# Mutating a minibinder against a glyoxalase-family protein

The target is a protein of the glyoxalase/bleomycin resistance protein/dioxygenase family, possibly a single domain of it. The site considered here spans helical surfaces, neighboring loops and a little strand.

Target sequence: MPADRGPPREAPGFRLHHVQLAIPPGGEAAASAFYEGLLGLAPLPKPAHLATRGGLWYSLGPNELHLGVEVGFRPATKAHPAFLVGDLEGLRRRLDEAGSRTYEDAPLPGYRRFYALDPFGNRLEFLTADSV

Starting minibinder, 68 residues: KKKKMTKKRKAKKKFLKATIAALKAAIKNGFPQAPELLKYYQKKYKKFIDDGDDDDDDDDDDDERRRQ

Here is the predicted structure of the unmutated complex.
């Protein structure tokens, strides 16, 4: 049975740097209200030569979330990032009260989690470990 | 009657209004799901107004003087 968790598996030498989601042209104000205003992510400055493309960057601790403007944008129906959060229920309540769509899917053993859609239909997952 | 919205309610209003505005613009840019999302957030905004606007005091301080 899976009671034994031995030493951590060897990492293949990759580290996540950032994840990029797409947003439609003109979506920056709504994105800011959601990612910064509701999720509380801290914005990061973009290099000047990239800032003219629109879009927004946010801190995720050692990593980053990038929102890139995509002409012809369509949200993926299954692909999504997942975020570890400290206060899962507080976040869900905040999103629900703001009118964001939240929902559940099949359980992930060892975690509590929920999904949400950003303003443009991007699927997001939020989770925390059961023993927190 | 007071025209006081809590900080949390103000943030919700701004989120819904910004989202609705962005989705209206996105329709012009050919985002195929924008009409469905717009309908969803417009319904949420109407309920938001109905729930908090039983007193209808959103803009009694700054209305009328300019019609635009």

All structures and binding effects described here were computed, not measured. Each step made one mutation in the parent sequence, meaning the best design up to that point. The starting design could not be placed reliably on the target.

## Step 1: F31I

Phe31, in the binder's loop, had no assignable contacts when it was changed to isoleucine. The variant scored below the parent sequence and was dropped. It also lacked a reliable pose, so contacts could not explain the result.

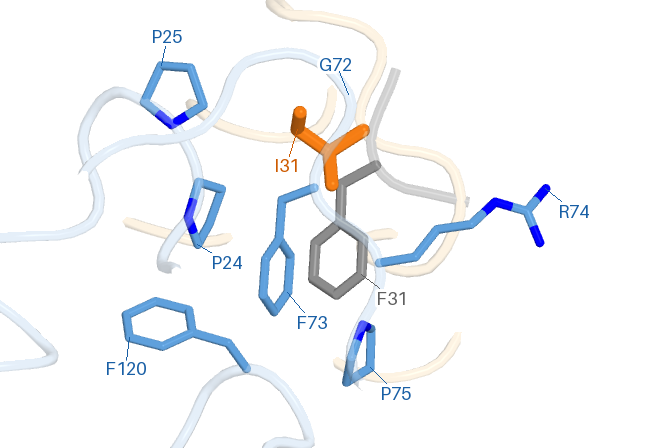
F31I near target Phe73, Pro75 and Phe120, with the old side chain gray, the new one orange and target residues blue. In every panel, a dashed line is a polar contact in that particular model; the text follows the consensus of the predictions, so the two can differ.

## Step 2: A18M

Methionine replaced Ala18 in the binder's first helix, again with no established contacts to start from. This underperformed in silico, and alanine stayed. The placement remained uncertain, leaving no structural explanation.

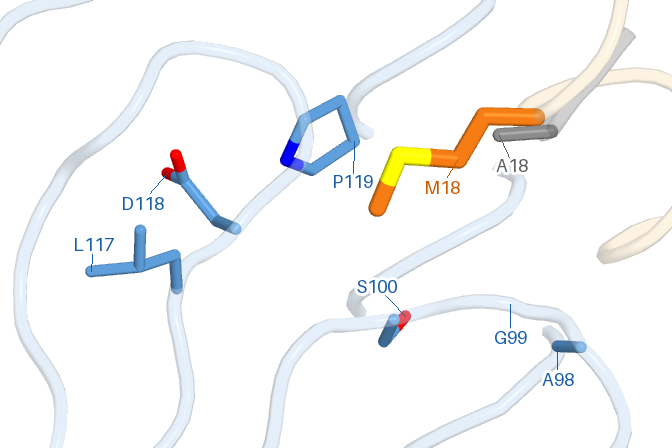
A18M near target Ala98, Ser100 and Pro119, with the old binder laid onto the new pose.

## Step 3: A11I

Ala11, in the first helix of the still unplaced binder, became isoleucine. The variant came out far ahead in the prediction and became the parent sequence. The binder now had a defined pose, with Ile11 grazing target Gly37 and Leu38. A larger hydrophobic side chain may have helped seat the helix, though such light contact only partly explains so large a gain.

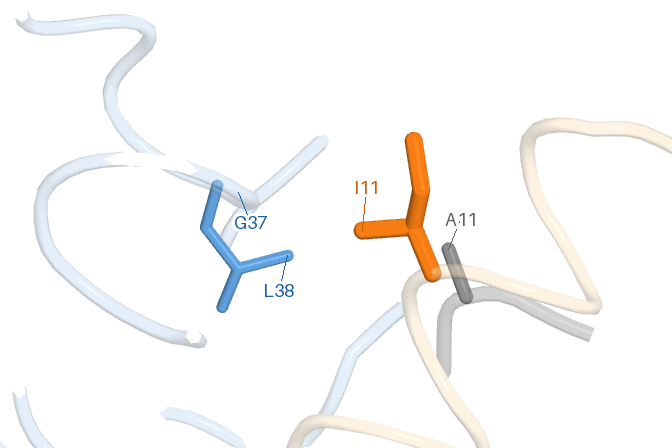
A11I beside target Gly37 and Leu38.

## Step 4: F15Y

Binder Phe15, one helical turn along, rested against target Ala33, Phe34, Leu38 and Ala98. Changing it to tyrosine was expected to hurt, so phenylalanine stayed. Tyr15 kept those contacts and added a hydrogen bond to target Ser100. Stripping water from a hydroxyl in this nonpolar patch probably cost more than the bond returned.

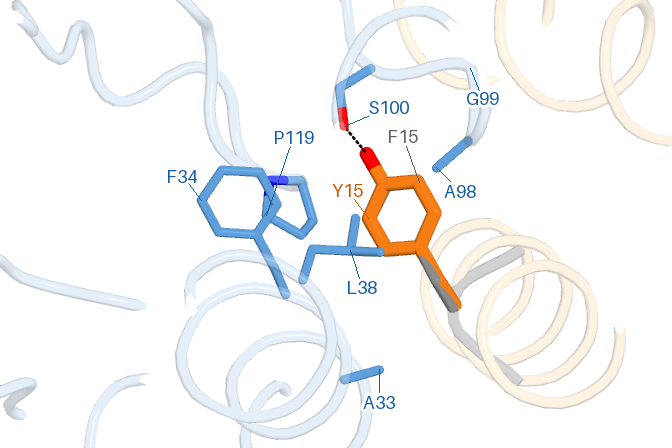
F15Y among target Ala33, Phe34, Leu38, Ala98 and Ser100.

## Step 5: K14L

Leucine replaced Lys14, a first-helix binder residue that only brushed target Ala33. The variant scored far below the parent sequence and was discarded. It no longer had a dependable pose, a loss that the lysine's faint contact did not explain.

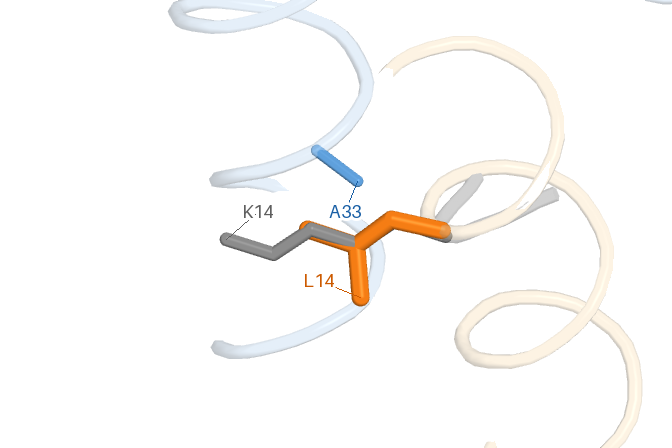
K14L next to target Ala33.

## Step 6: K8Y

Lys8, early in the binder's first helix, formed a salt bridge with target Glu97. With tyrosine there, the design came out behind in the prediction and was set aside. Tyr8 lay against target Arg94 and Glu97 and hydrogen-bonded to the Arg94 backbone. These contacts apparently did not make up for the lost charge pair.

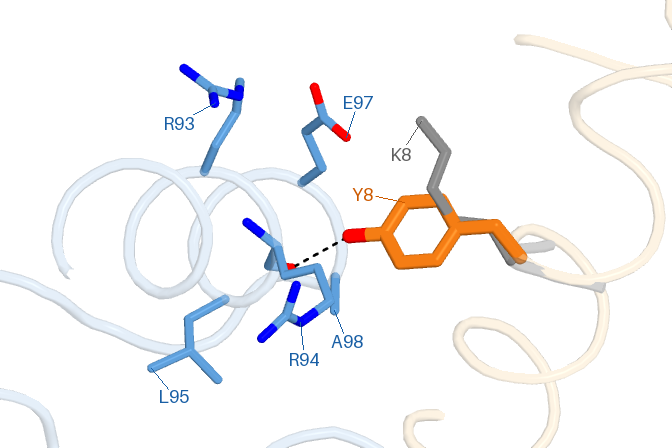
K8Y with target Arg94, Glu97 and their neighbors.

## Step 7: A18W

Binder Ala18, now nestled against target Ala29 and Ala30, was changed to tryptophan. This underperformed badly in silico and was rejected. No reliable pose remained, probably because the helices approached too closely to admit an indole ring. Methionine had also lost here, although before there was a pose to disturb.

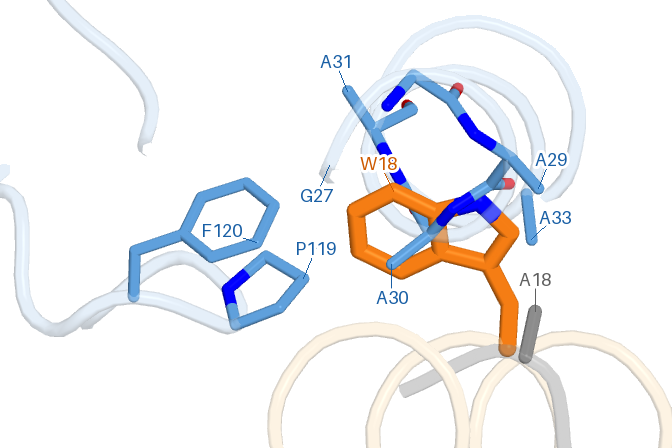
A18W near target Ala29, Ala30 and Ala33, with the variant laid onto the earlier design's pose.

## Step 8: Q33M

Gln33, in the binder's second helix, leaned on target Pro75. A methionine there scored about level with the parent sequence, which was retained. Met33 made the same contact, suggesting that a more hydrophobic side chain of similar length had little to add.

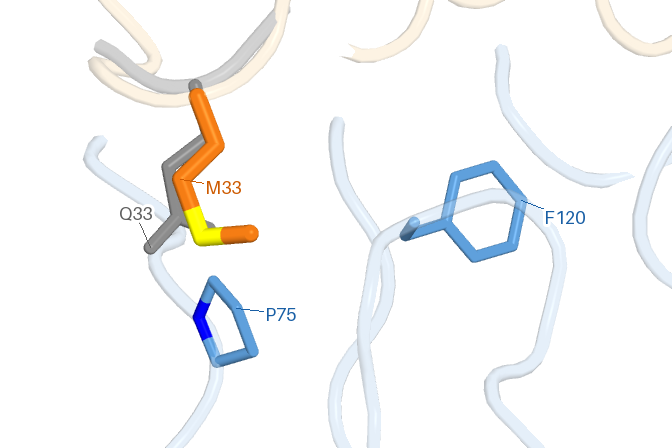
Q33M beside target Pro75 and Phe120.

## Step 9: F15L

Leucine replaced binder Phe15, whose ring contacted target Ala33, Phe34, Leu38 and Ala98. The prediction put this variant far behind, and it was dropped. The binder could no longer be placed with confidence. Together with F15Y, this suggested that the patch needs a side chain that is both large enough to fill it and fully nonpolar.

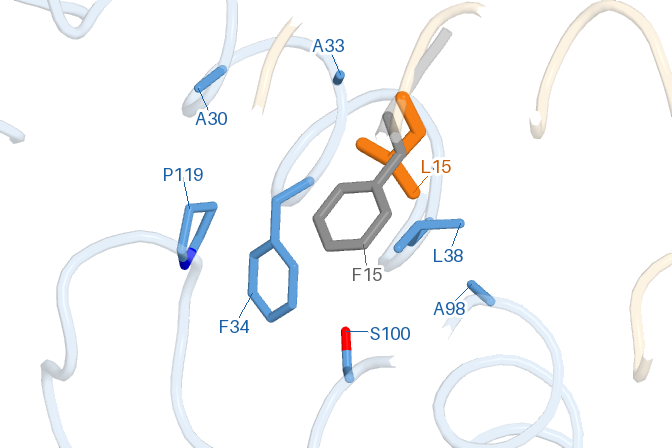
F15L among target Ala33, Phe34, Leu38 and Ala98, with the variant laid onto the earlier design's pose.

## Step 10: I11K

Binder Ile11, in light contact with target Gly37 and Leu38, became lysine. The mutation was expected to hurt greatly, so isoleucine stayed. As with alanine, the pose was undefined. The position seems to need hydrophobic bulk, with alanine too small and lysine too polar.

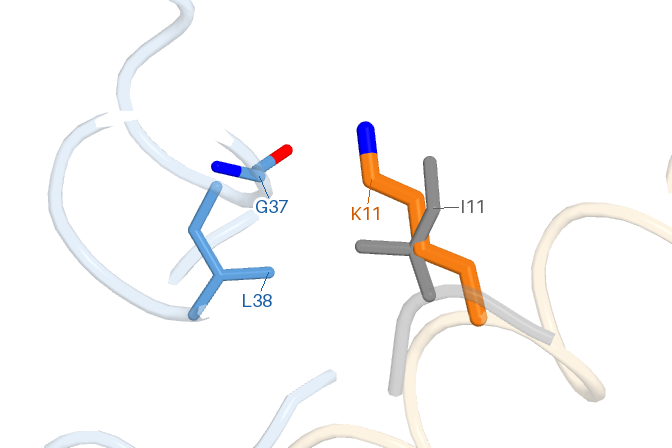
I11K near target Gly37 and Leu38, with the variant laid onto the earlier design's pose.

## Step 11: Q33E

Glutamate replaced binder Gln33, which sat against target Pro75. The variant outperformed the parent sequence in silico and was carried forward. Glu33 formed a salt bridge with target Arg74. Because glutamate is nearly the same shape as glutamine, and neutral methionine had made no real difference, the negative charge was the likely source of the gain.

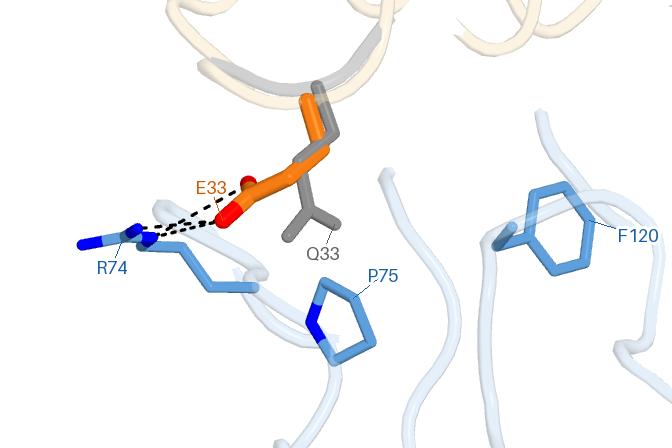
Q33E with target Arg74, Pro75 and Phe120.

## Step 12: L23I

Leu23, in the binder's first helix, made only glancing contact with target Pro119. Swapping in its isomer, isoleucine, left the design far behind in the prediction, and leucine was kept. The pose became unreliable. Isoleucine branches closer to the backbone and may have disturbed the helix or the binder's own packing, since the target contact alone explained little.

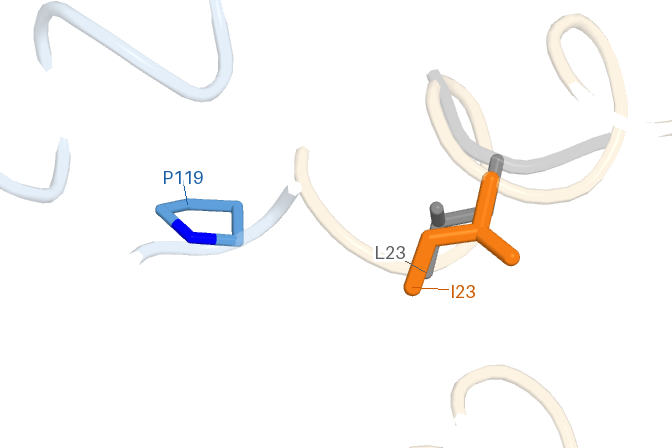
L23I next to target Pro119.

## Step 13: Y41H

Histidine replaced Tyr41 in the binder's second helix, where the ring skimmed target Gly99, Ser100, Arg101, Leu117, Asp118 and Pro119. The variant scored far below the parent sequence and was discarded. It had no trustworthy placement. The smaller, more polar ring perhaps failed to cover this broad surface or to support the binder's fold.

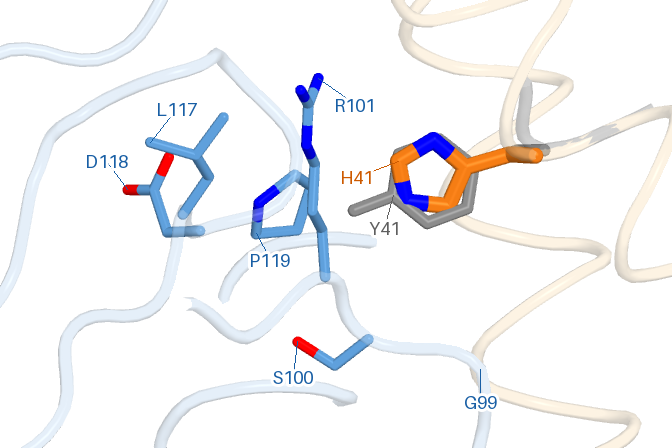
Y41H with target Gly99 to Arg101 and Leu117 to Pro119.

## Step 14: K12R

Lys12, in the binder's first helix, lay against target Glu97 and Ala98 and hydrogen-bonded to the Glu97 backbone. Changing it to arginine was expected to help, and the mutation joined the parent sequence. Arg12 kept the packing and exchanged the backbone bond for a salt bridge with Glu97, while binder Lys8 lost its bridge to that residue. Arginine's broad guanidinium group may have made it the better partner for the carboxylate.

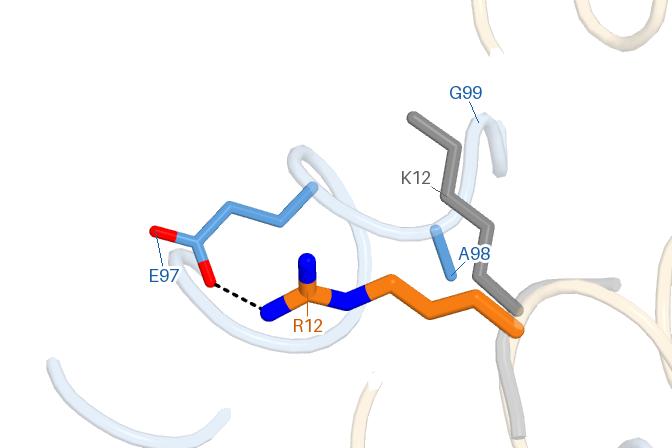
K12R beside target Glu97, Ala98 and Gly99.

## Step 15: K39R

Lys39, in the binder's second helix, had no persistent contact with the target. An arginine there left the prediction essentially unchanged and was not adopted. Arg39 found no lasting partner either, which is probably why this charge-preserving swap mattered so little.

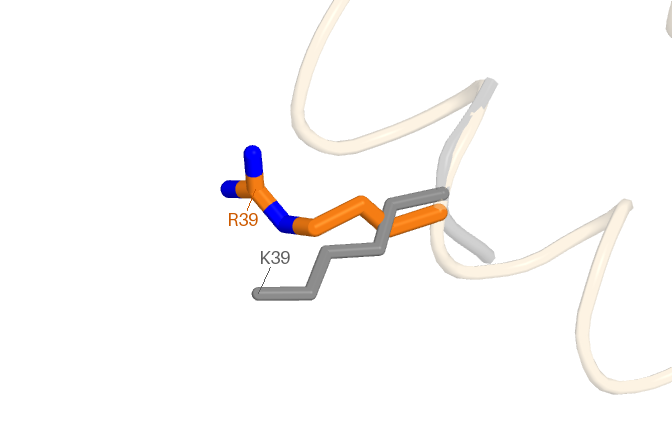
K39R, with no target residue close enough to be drawn.

## Step 16: F31M

Binder loop residue Phe31, now resting on target Phe73, Pro75 and Phe120, became methionine. The variant came out ahead in the prediction and was kept. Met31 retained the contacts with Phe73 and Pro75 but gave up Phe120, while binder Glu33 gained packing against target Arg74 and Pro75. A flexible, unbranched side chain may have let this region settle more closely. Branched isoleucine had not helped here, though it was tried in a binder with no defined pose.

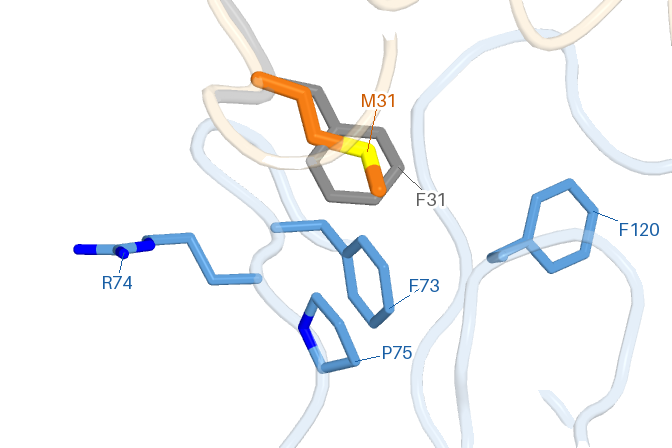
F31M with target Phe73, Arg74, Pro75 and Phe120.

## The final design: A11I, K12R, F31M and Q33E

The best design carried these four mutations. It scored far above the starting design and had a confidently predicted interface.

Final sequence: KKKKMTKKRKIRKKFLKATIAALKAAIKNGMPEAPELLKYYQKKYKKFIDDGDDDDDDDDDDDERRRQ

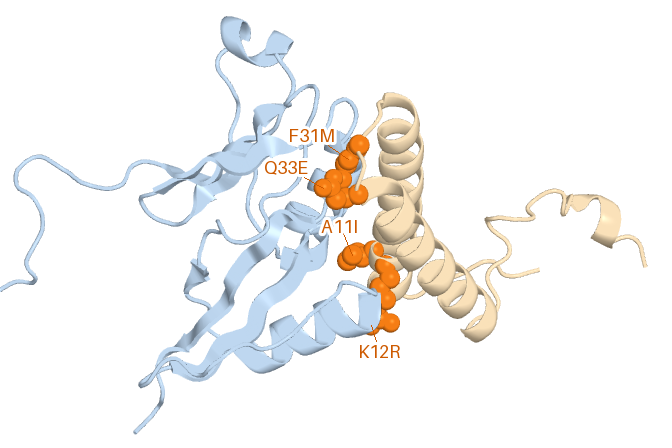
The whole final complex, with the target pale blue, the binder pale orange and side chains that differ from the start as orange spheres.

## What this target wants from a binder

The predictions favor a first helix with a closely fitted nonpolar face. On the binder, that means hydrophobic isoleucine at position 11 over target Gly37, phenylalanine at 15 against target Ala33, Phe34, Leu38 and Ala98, and a small alanine at 18 opposite target Ala29 and Ala30.

Around that face, they favor complementary charges, with binder Arg12 pairing with target Glu97 and binder Glu33 with target Arg74. A flexible methionine at binder position 31 suits target Phe73 and Pro75.

Other modelled contacts were never tested by mutation. Binder Thr19, Pro32, Leu37 and Lys44 met target Pro119, Arg74, Phe120 and Gly99, respectively, and binder Tyr40 lay against target Arg101 while hydrogen-bonding to the backbone of target Gly99.

The predictions argue against lysine at binder position 11, a hydroxyl or a smaller side chain at 15, bulk at 18 and tyrosine at 8. They also favor keeping binder Lys14, Leu23 and Tyr41. Each touched the target only lightly, yet the one replacement tried at each cost the design its defined pose.